# Nanobody recognition of a mannose-specific EIIAB component

The target is the bacterial PTS system mannose-specific EIIAB component 2, or possibly one domain of it.

Target sequence: MLRILIATHGSLAPALLASASMVYGELPAVATVSLTEEGGIEAFRTEFEQTLRRHGAGADGVLVLCDMECGTPYNVACRFAFDPEWPQPLAVVTGVNFPMLLMSAELLDAVDVHEAARQLLAQALESMVIAAPAVAHQQDDNF

Starting nanobody, numbered sequentially along the chain like the target: QVQLQESGGGLVQAGGSLRLSCAASGNTKRLIIMGWYRQAPGKEREFVAAISIAGITDYADSVKGRFTISRDNAKNTVYLQMNSLKPEDTAVYYCASILYRYWGQGTQVTVSS

All structures and outcomes described here are computed, and none has been verified in the laboratory.

1. The substitution R101H, in the nanobody's CDR3, is predicted to be tolerated. Arg101 only grazes the target's Glu126, Val129 and Asn142, whereas histidine forms a hydrogen bond to the Glu126 backbone. That bond brings no clear benefit, and the starting sequence remains the working design.

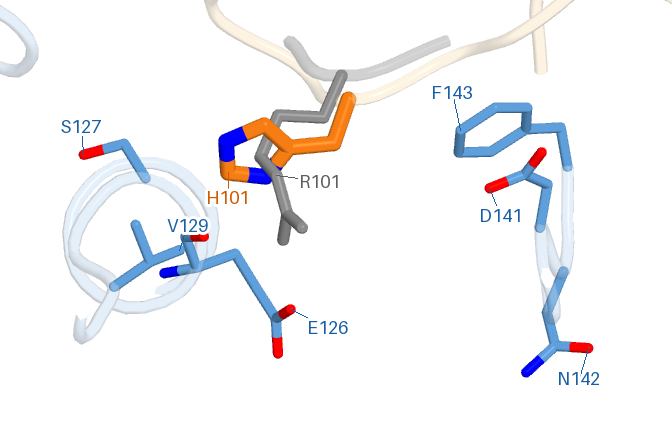
R101H near target Glu126, Val129 and Asn142, with the old side chain in gray, the new in orange and target residues in blue. Each close-up shows one of several predicted models, with close polar atoms joined by dashes; the text goes by what most predictions agree on, which may be fewer bonds.

2. In CDR2, I56N is computed to be favorable. Ile56 hardly reaches target Met22, but the asparagine amide hydrogen-bonds to its backbone. CDR1 also adjusts: Asn27 gains a hydrogen bond and Arg30 a salt bridge to target Glu106, while Ile32 loses its packing against target Leu102 and Glu106. The benefit may arise at either loop. Asn56 enters the working design.

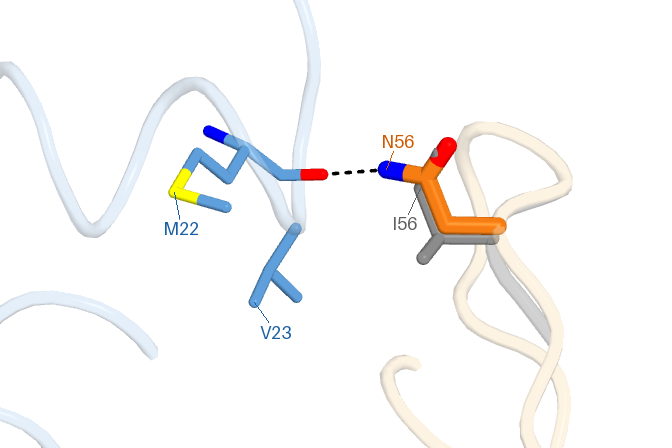
I56N beside target Met22 and Val23.

3. The CDR1 substitution I32L is predicted to be severely damaging. Ile32 rests against target Tyr24, and with leucine no reliable binding arrangement emerges. Since the two side chains are isomers, the site probably depends on shape, with isoleucine's branch near the backbone suiting either the surface or the loop. Ile32 stays.

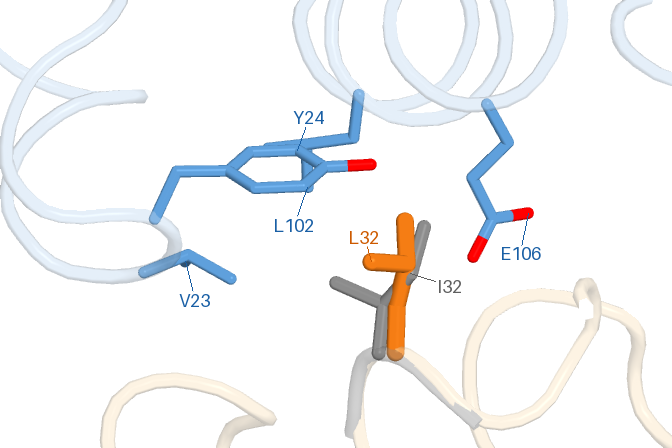
I32L with target Val23, Tyr24, Leu102 and Glu106.

4. I53R, in CDR2, is computed to be strongly favorable. Isoleucine simply packs against target Tyr24. Arginine keeps that packing and adds a hydrogen bond to the Tyr24 backbone, while its own main chain bonds to that of target Val23. The nanobody's Ala54 moves from Tyr24 to Val23, and Ile32 regains target Leu102. A long nonpolar stem with a hydrogen-donating tip seems well matched to an aromatic residue with accessible backbone. Arg53 is carried forward.

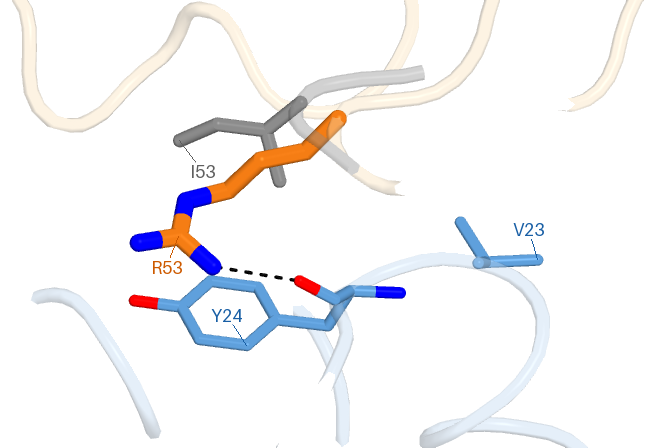
I53R beside target Val23 and Tyr24.

5. Together, N56H, L99I and Y100I are predicted to be highly damaging. In the working design, Asn56 now only brushes target Met22, Leu99 lies against the target's nonpolar Pro99, Leu102 and Met103, and Tyr100 packs on Met103 and hydrogen-bonds to Glu106. The variant cannot be placed with confidence. Disturbed CDR3 packing is a plausible cause, although no substitution is isolated. None is kept.

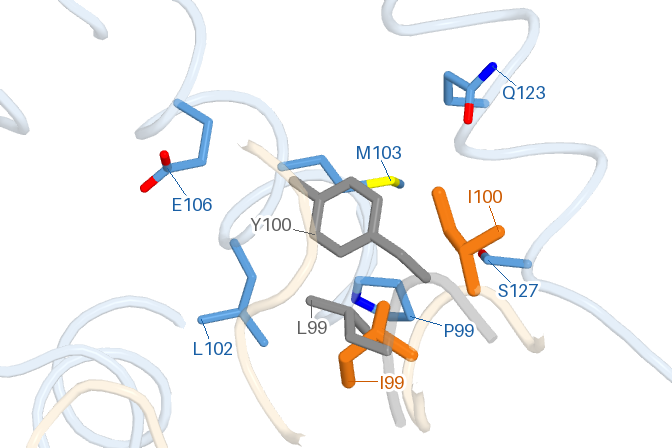
L99I and Y100I with target Pro99, Leu102, Met103, Glu106, Gln123 and Ser127.

6. The combination of R30K, I33V and S52F is computed to be strongly unfavorable. Lys30 exchanges the Glu106 salt bridge for a hydrogen bond to target Gln123. The shorter Val33 loses steady contact with target Val23, and Phe52 packs on Val23 without serine's hydrogen bond to its backbone. The nanobody's Arg101 also loses a bond it makes in the working design to the target's Glu126 backbone. Any of these losses could matter, and all three substitutions are dropped.

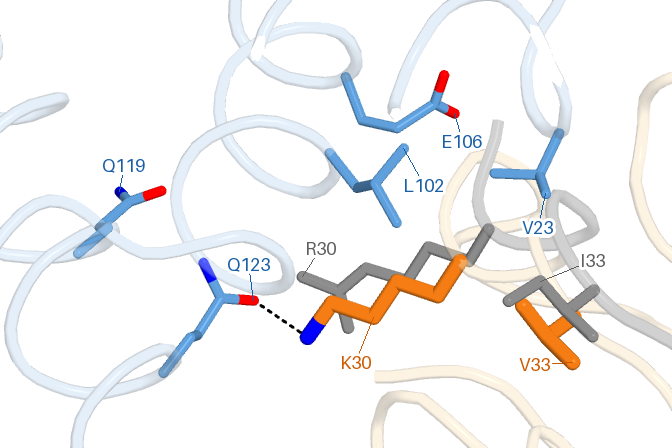
R30K and I33V with target Val23, Leu102, Glu106, Gln119 and Gln123.

7. For L31F, in CDR1, the predicted effect is damaging. Leu31 has no lasting target contact, and phenylalanine merely skims Glu106. The nanobody shifts, however, and Asn27 and Arg30 lose their hold on Glu106 as Ile32 moves against it. The ring may unsettle the loop while offering little in return, so Leu31 remains.

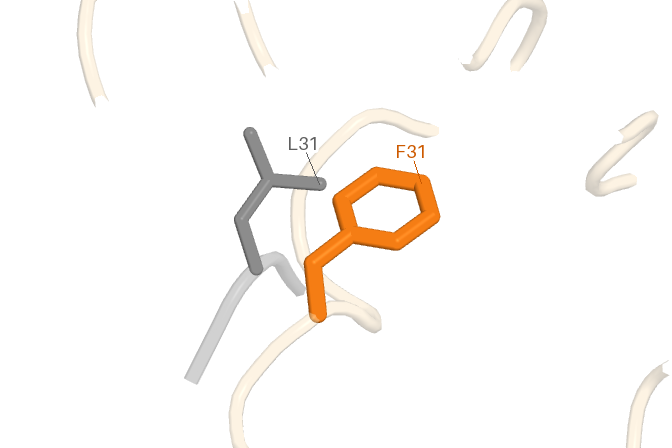
R53-bearing nanobody at the L31F substitution, with no target residue close enough to be drawn.

8. R53V is computed to be very unfavorable. Valine still packs against target Tyr24, but the hydrogen bonds to the Val23 and Tyr24 backbone disappear. So does the packing of Ala54 on Val23 and of Ile32 on target Leu102. As with the original isoleucine, nonpolar contact alone appears insufficient, and Arg53 is retained.

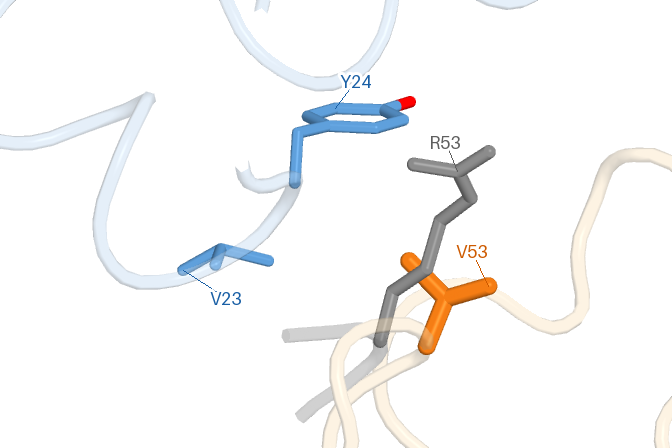
R53V beside target Val23 and Tyr24.

9. R30G is predicted to be tolerated. The salt bridge to target Glu106 goes, but the nanobody repositions and the glycine backbone hydrogen-bonds to that residue. Lys29 and Ile32 also engage Glu106, while Asn27 and Tyr100 lose their bonds to it. These exchanges seem to balance, suggesting that the salt bridge is replaceable. The working design keeps Arg30.

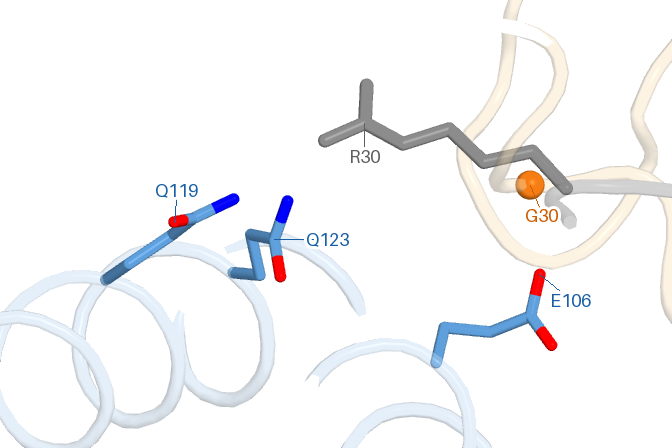
R30G with target Glu106, Gln119 and Gln123.

10. In CDR2, S52L is computed to be unfavorable. Leucine preserves the packing against target Val23 but lacks the hydroxyl that bonds to its backbone, and Arg101 loses its bond to target Glu126. The added bulk, the missing bonds or both may be responsible. The substitution is set aside.

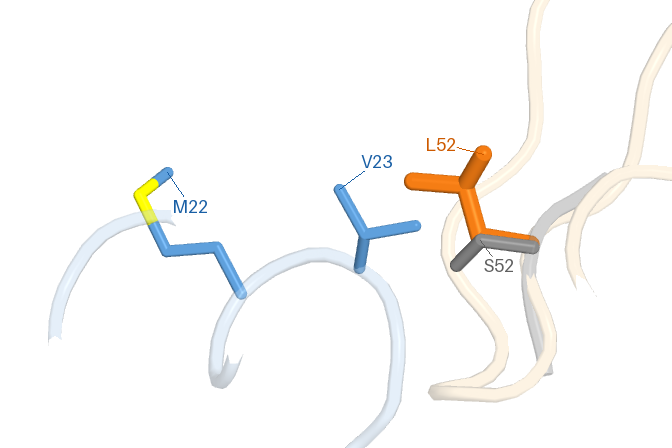
S52L beside target Met22 and Val23.

11. R30D is predicted to be severely damaging. Where arginine pairs with target Glu106, aspartate makes no stable contact, and Asn27 and Tyr100 lose their bonds to Glu106 too. Glycine forfeits the same interactions without penalty, so the likely difference is repulsion between two carboxylates, along with the absence of glycine's compensating backbone bond. Arg30 stays.

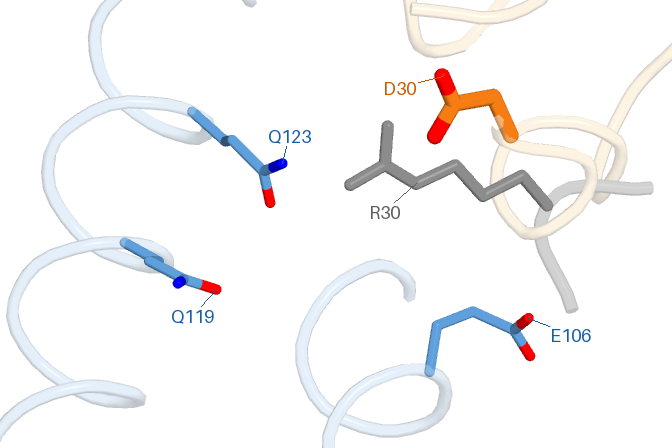
R30D with target Glu106, Gln119 and Gln123.

12. The CDR3 substitution R101N is computed to be unfavorable. Arg101 hydrogen-bonds to the backbone of target Glu126, whereas asparagine has no steady partner. Histidine makes that bond in round 1, which suggests that polarity helps only when the side chain can reach. Arginine is kept.

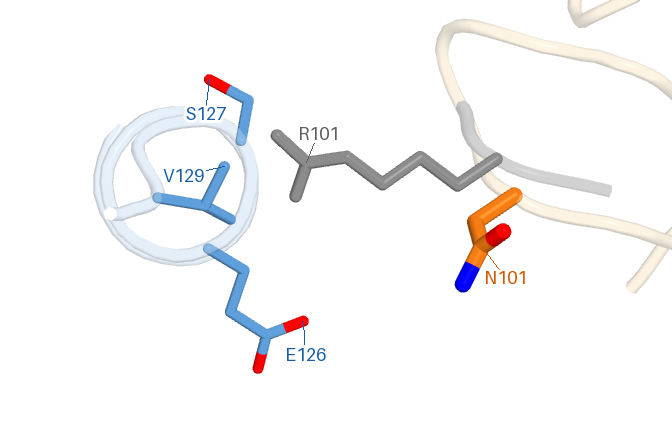
R101N with target Glu126, Ser127 and Val129.

13. Combining R30G, S52V and Y102L is predicted to be advantageous. Gly30 again replaces the salt bridge with a backbone bond to target Glu106. Lys29 and Ile32 join it there and Asn27 lets go, but this time Tyr100 keeps its bond and also packs against target Gln123. Val52 packs on Val23 without serine's hydrogen bond, so that bond appears dispensable. The nanobody's residue 102 has no steady target contact before or after. R30G alone makes little difference, and the gain cannot be assigned to one substitution. All three enter the working design.

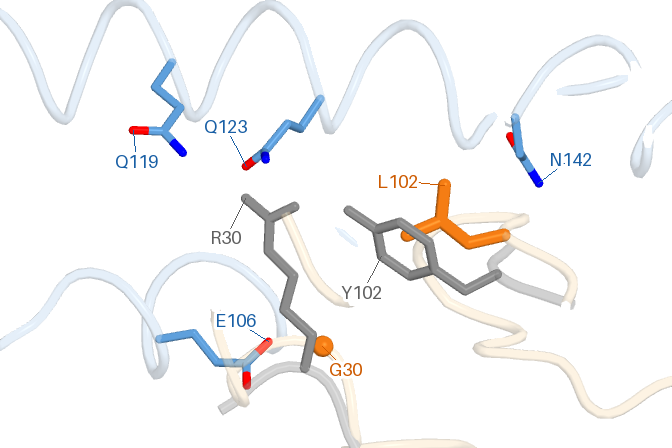
R30G and Y102L with target Glu106, Gln119, Gln123 and Asn142.

14. N56F is predicted to be tolerated. Phenylalanine turns asparagine's glancing contact with target Met22 into real packing, as expected of an aromatic ring beside methionine, yet no clear gain follows. The position evidently need not be polar. Asn56 remains.

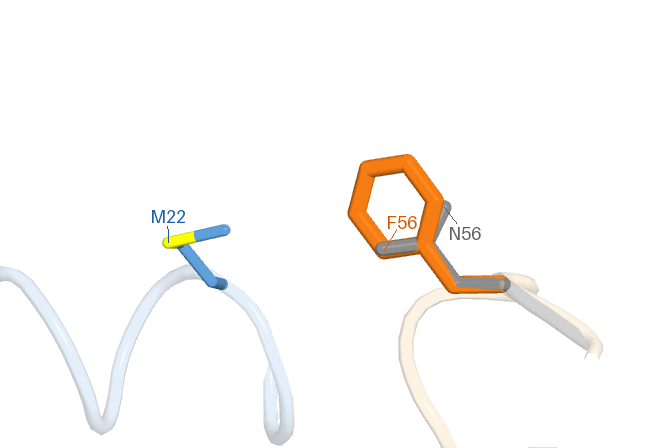
N56F beside target Met22.

15. The set R53M, Y100T and L102F is computed to be strongly unfavorable. Met53 packs against target Tyr24 but loses arginine's hydrogen bonds. Thr100 scarcely reaches Met103, where tyrosine spans target Met103, Glu106 and Gln123. The nanobody's Phe102, like the leucine before it, has no stable contact. The binding position shifts, and Lys29 loses its bond to Glu106. The losses at 53 and 100 are both plausible causes, and the set is discarded.

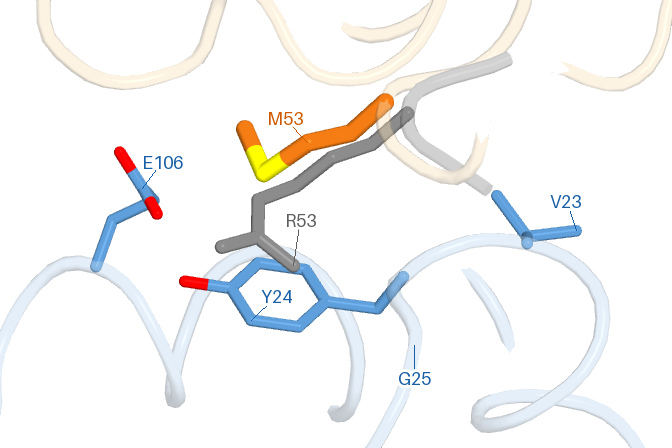
R53M with target Val23, Tyr24, Gly25 and Glu106.

16. A54Y, Y100V and L102N together are predicted to be highly damaging. Ala54 sits close against target Val23, bonded main chain to main chain, Tyr100 covers its broad patch, and the nanobody's Leu102 has no regular partner. The variant yields no dependable complex. Tyrosine may crowd position 54 and valine may underfill position 100, but the effects cannot be separated. The working design is unchanged.

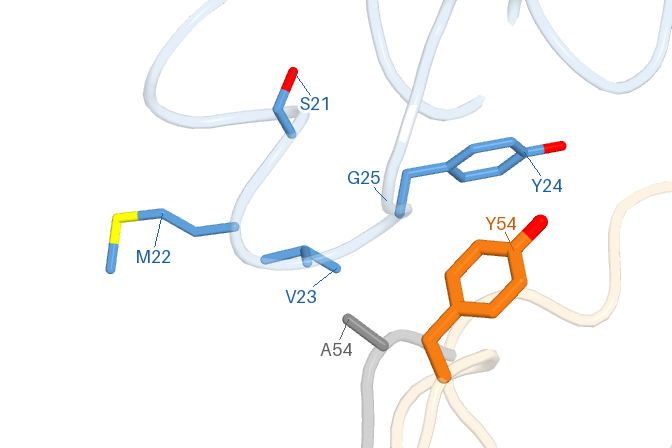
A54Y with target Ser21, Met22, Val23, Tyr24 and Gly25.

17. Restoring three starting residues with G30R, V52S and R53I is computed to be very unfavorable. Arg30 recovers its salt bridge to target Glu106 and Ser52 its bond to Val23, while Asn27 and Asn56 regain hydrogen bonds. Ile53, however, only packs against Tyr24, Ile32 leaves target Leu102 and Glu106, and Lys29 loses its Glu106 bond. Rounds 4 and 8 point to the loss of Arg53 as a likely major cause. None of the reversions is kept.

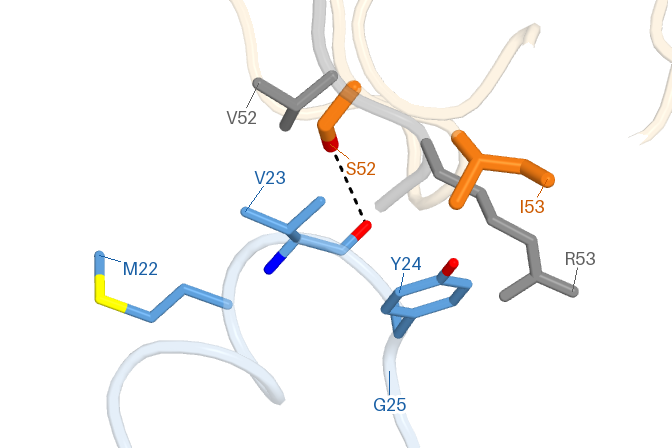
R53I and V52S with target Met22, Val23, Tyr24 and Gly25.

The best design comes from round 13 and carries R30G, S52V, I53R, I56N and Y102L. It is predicted to be far better than the start, with moderate confidence in the modelled interface.

Final sequence: QVQLQESGGGLVQAGGSLRLSCAASGNTKGLIIMGWYRQAPGKEREFVAAIVRAGNTDYADSVKGRFTISRDNAKNTVYLQMNSLKPEDTAVYYCASILYRLWGQGTQVTVSS

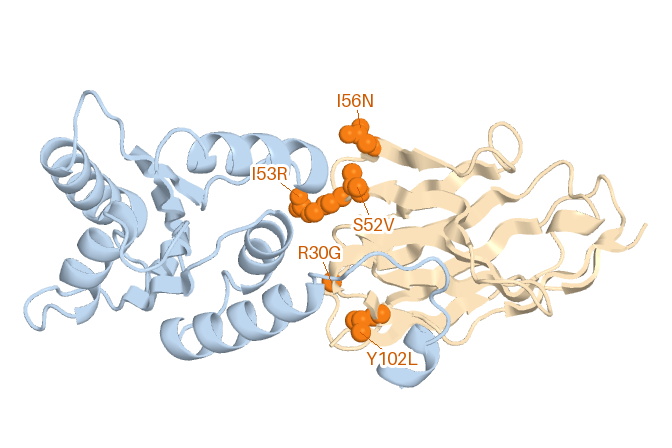
The final complex, with the target in pale blue, the nanobody in pale orange and side chains that differ from the start as orange spheres.

The predictions favor a binder that both packs against target Val23 and Tyr24 and hydrogen-bonds to their backbone. Arg53 does this best among the residues tried, supported by Ile32, Ile33, a compact Val52 and a small Ala54. In CDR3, Leu99 covers the target's nonpolar Pro99, Leu102 and Met103, while the large, hydroxyl-bearing Tyr100 spans Met103, Glu106 and Gln123. The evidence for positions 33, 54, 99 and 100 rests on their contacts and on combined substitutions only.

At the target's acidic residues, Lys29 pairs with Asp109, and position 30 can meet Glu106 through either arginine's charge or glycine's backbone. Position 101 accepts arginine or histidine, though the final Arg101 is modelled packing against target Val129. Position 56 accepts asparagine or phenylalanine. The predictions argue against aspartate at 30, phenylalanine at 31, leucine at 32 or 52, asparagine at 101 and, most consistently, a purely nonpolar side chain at 53.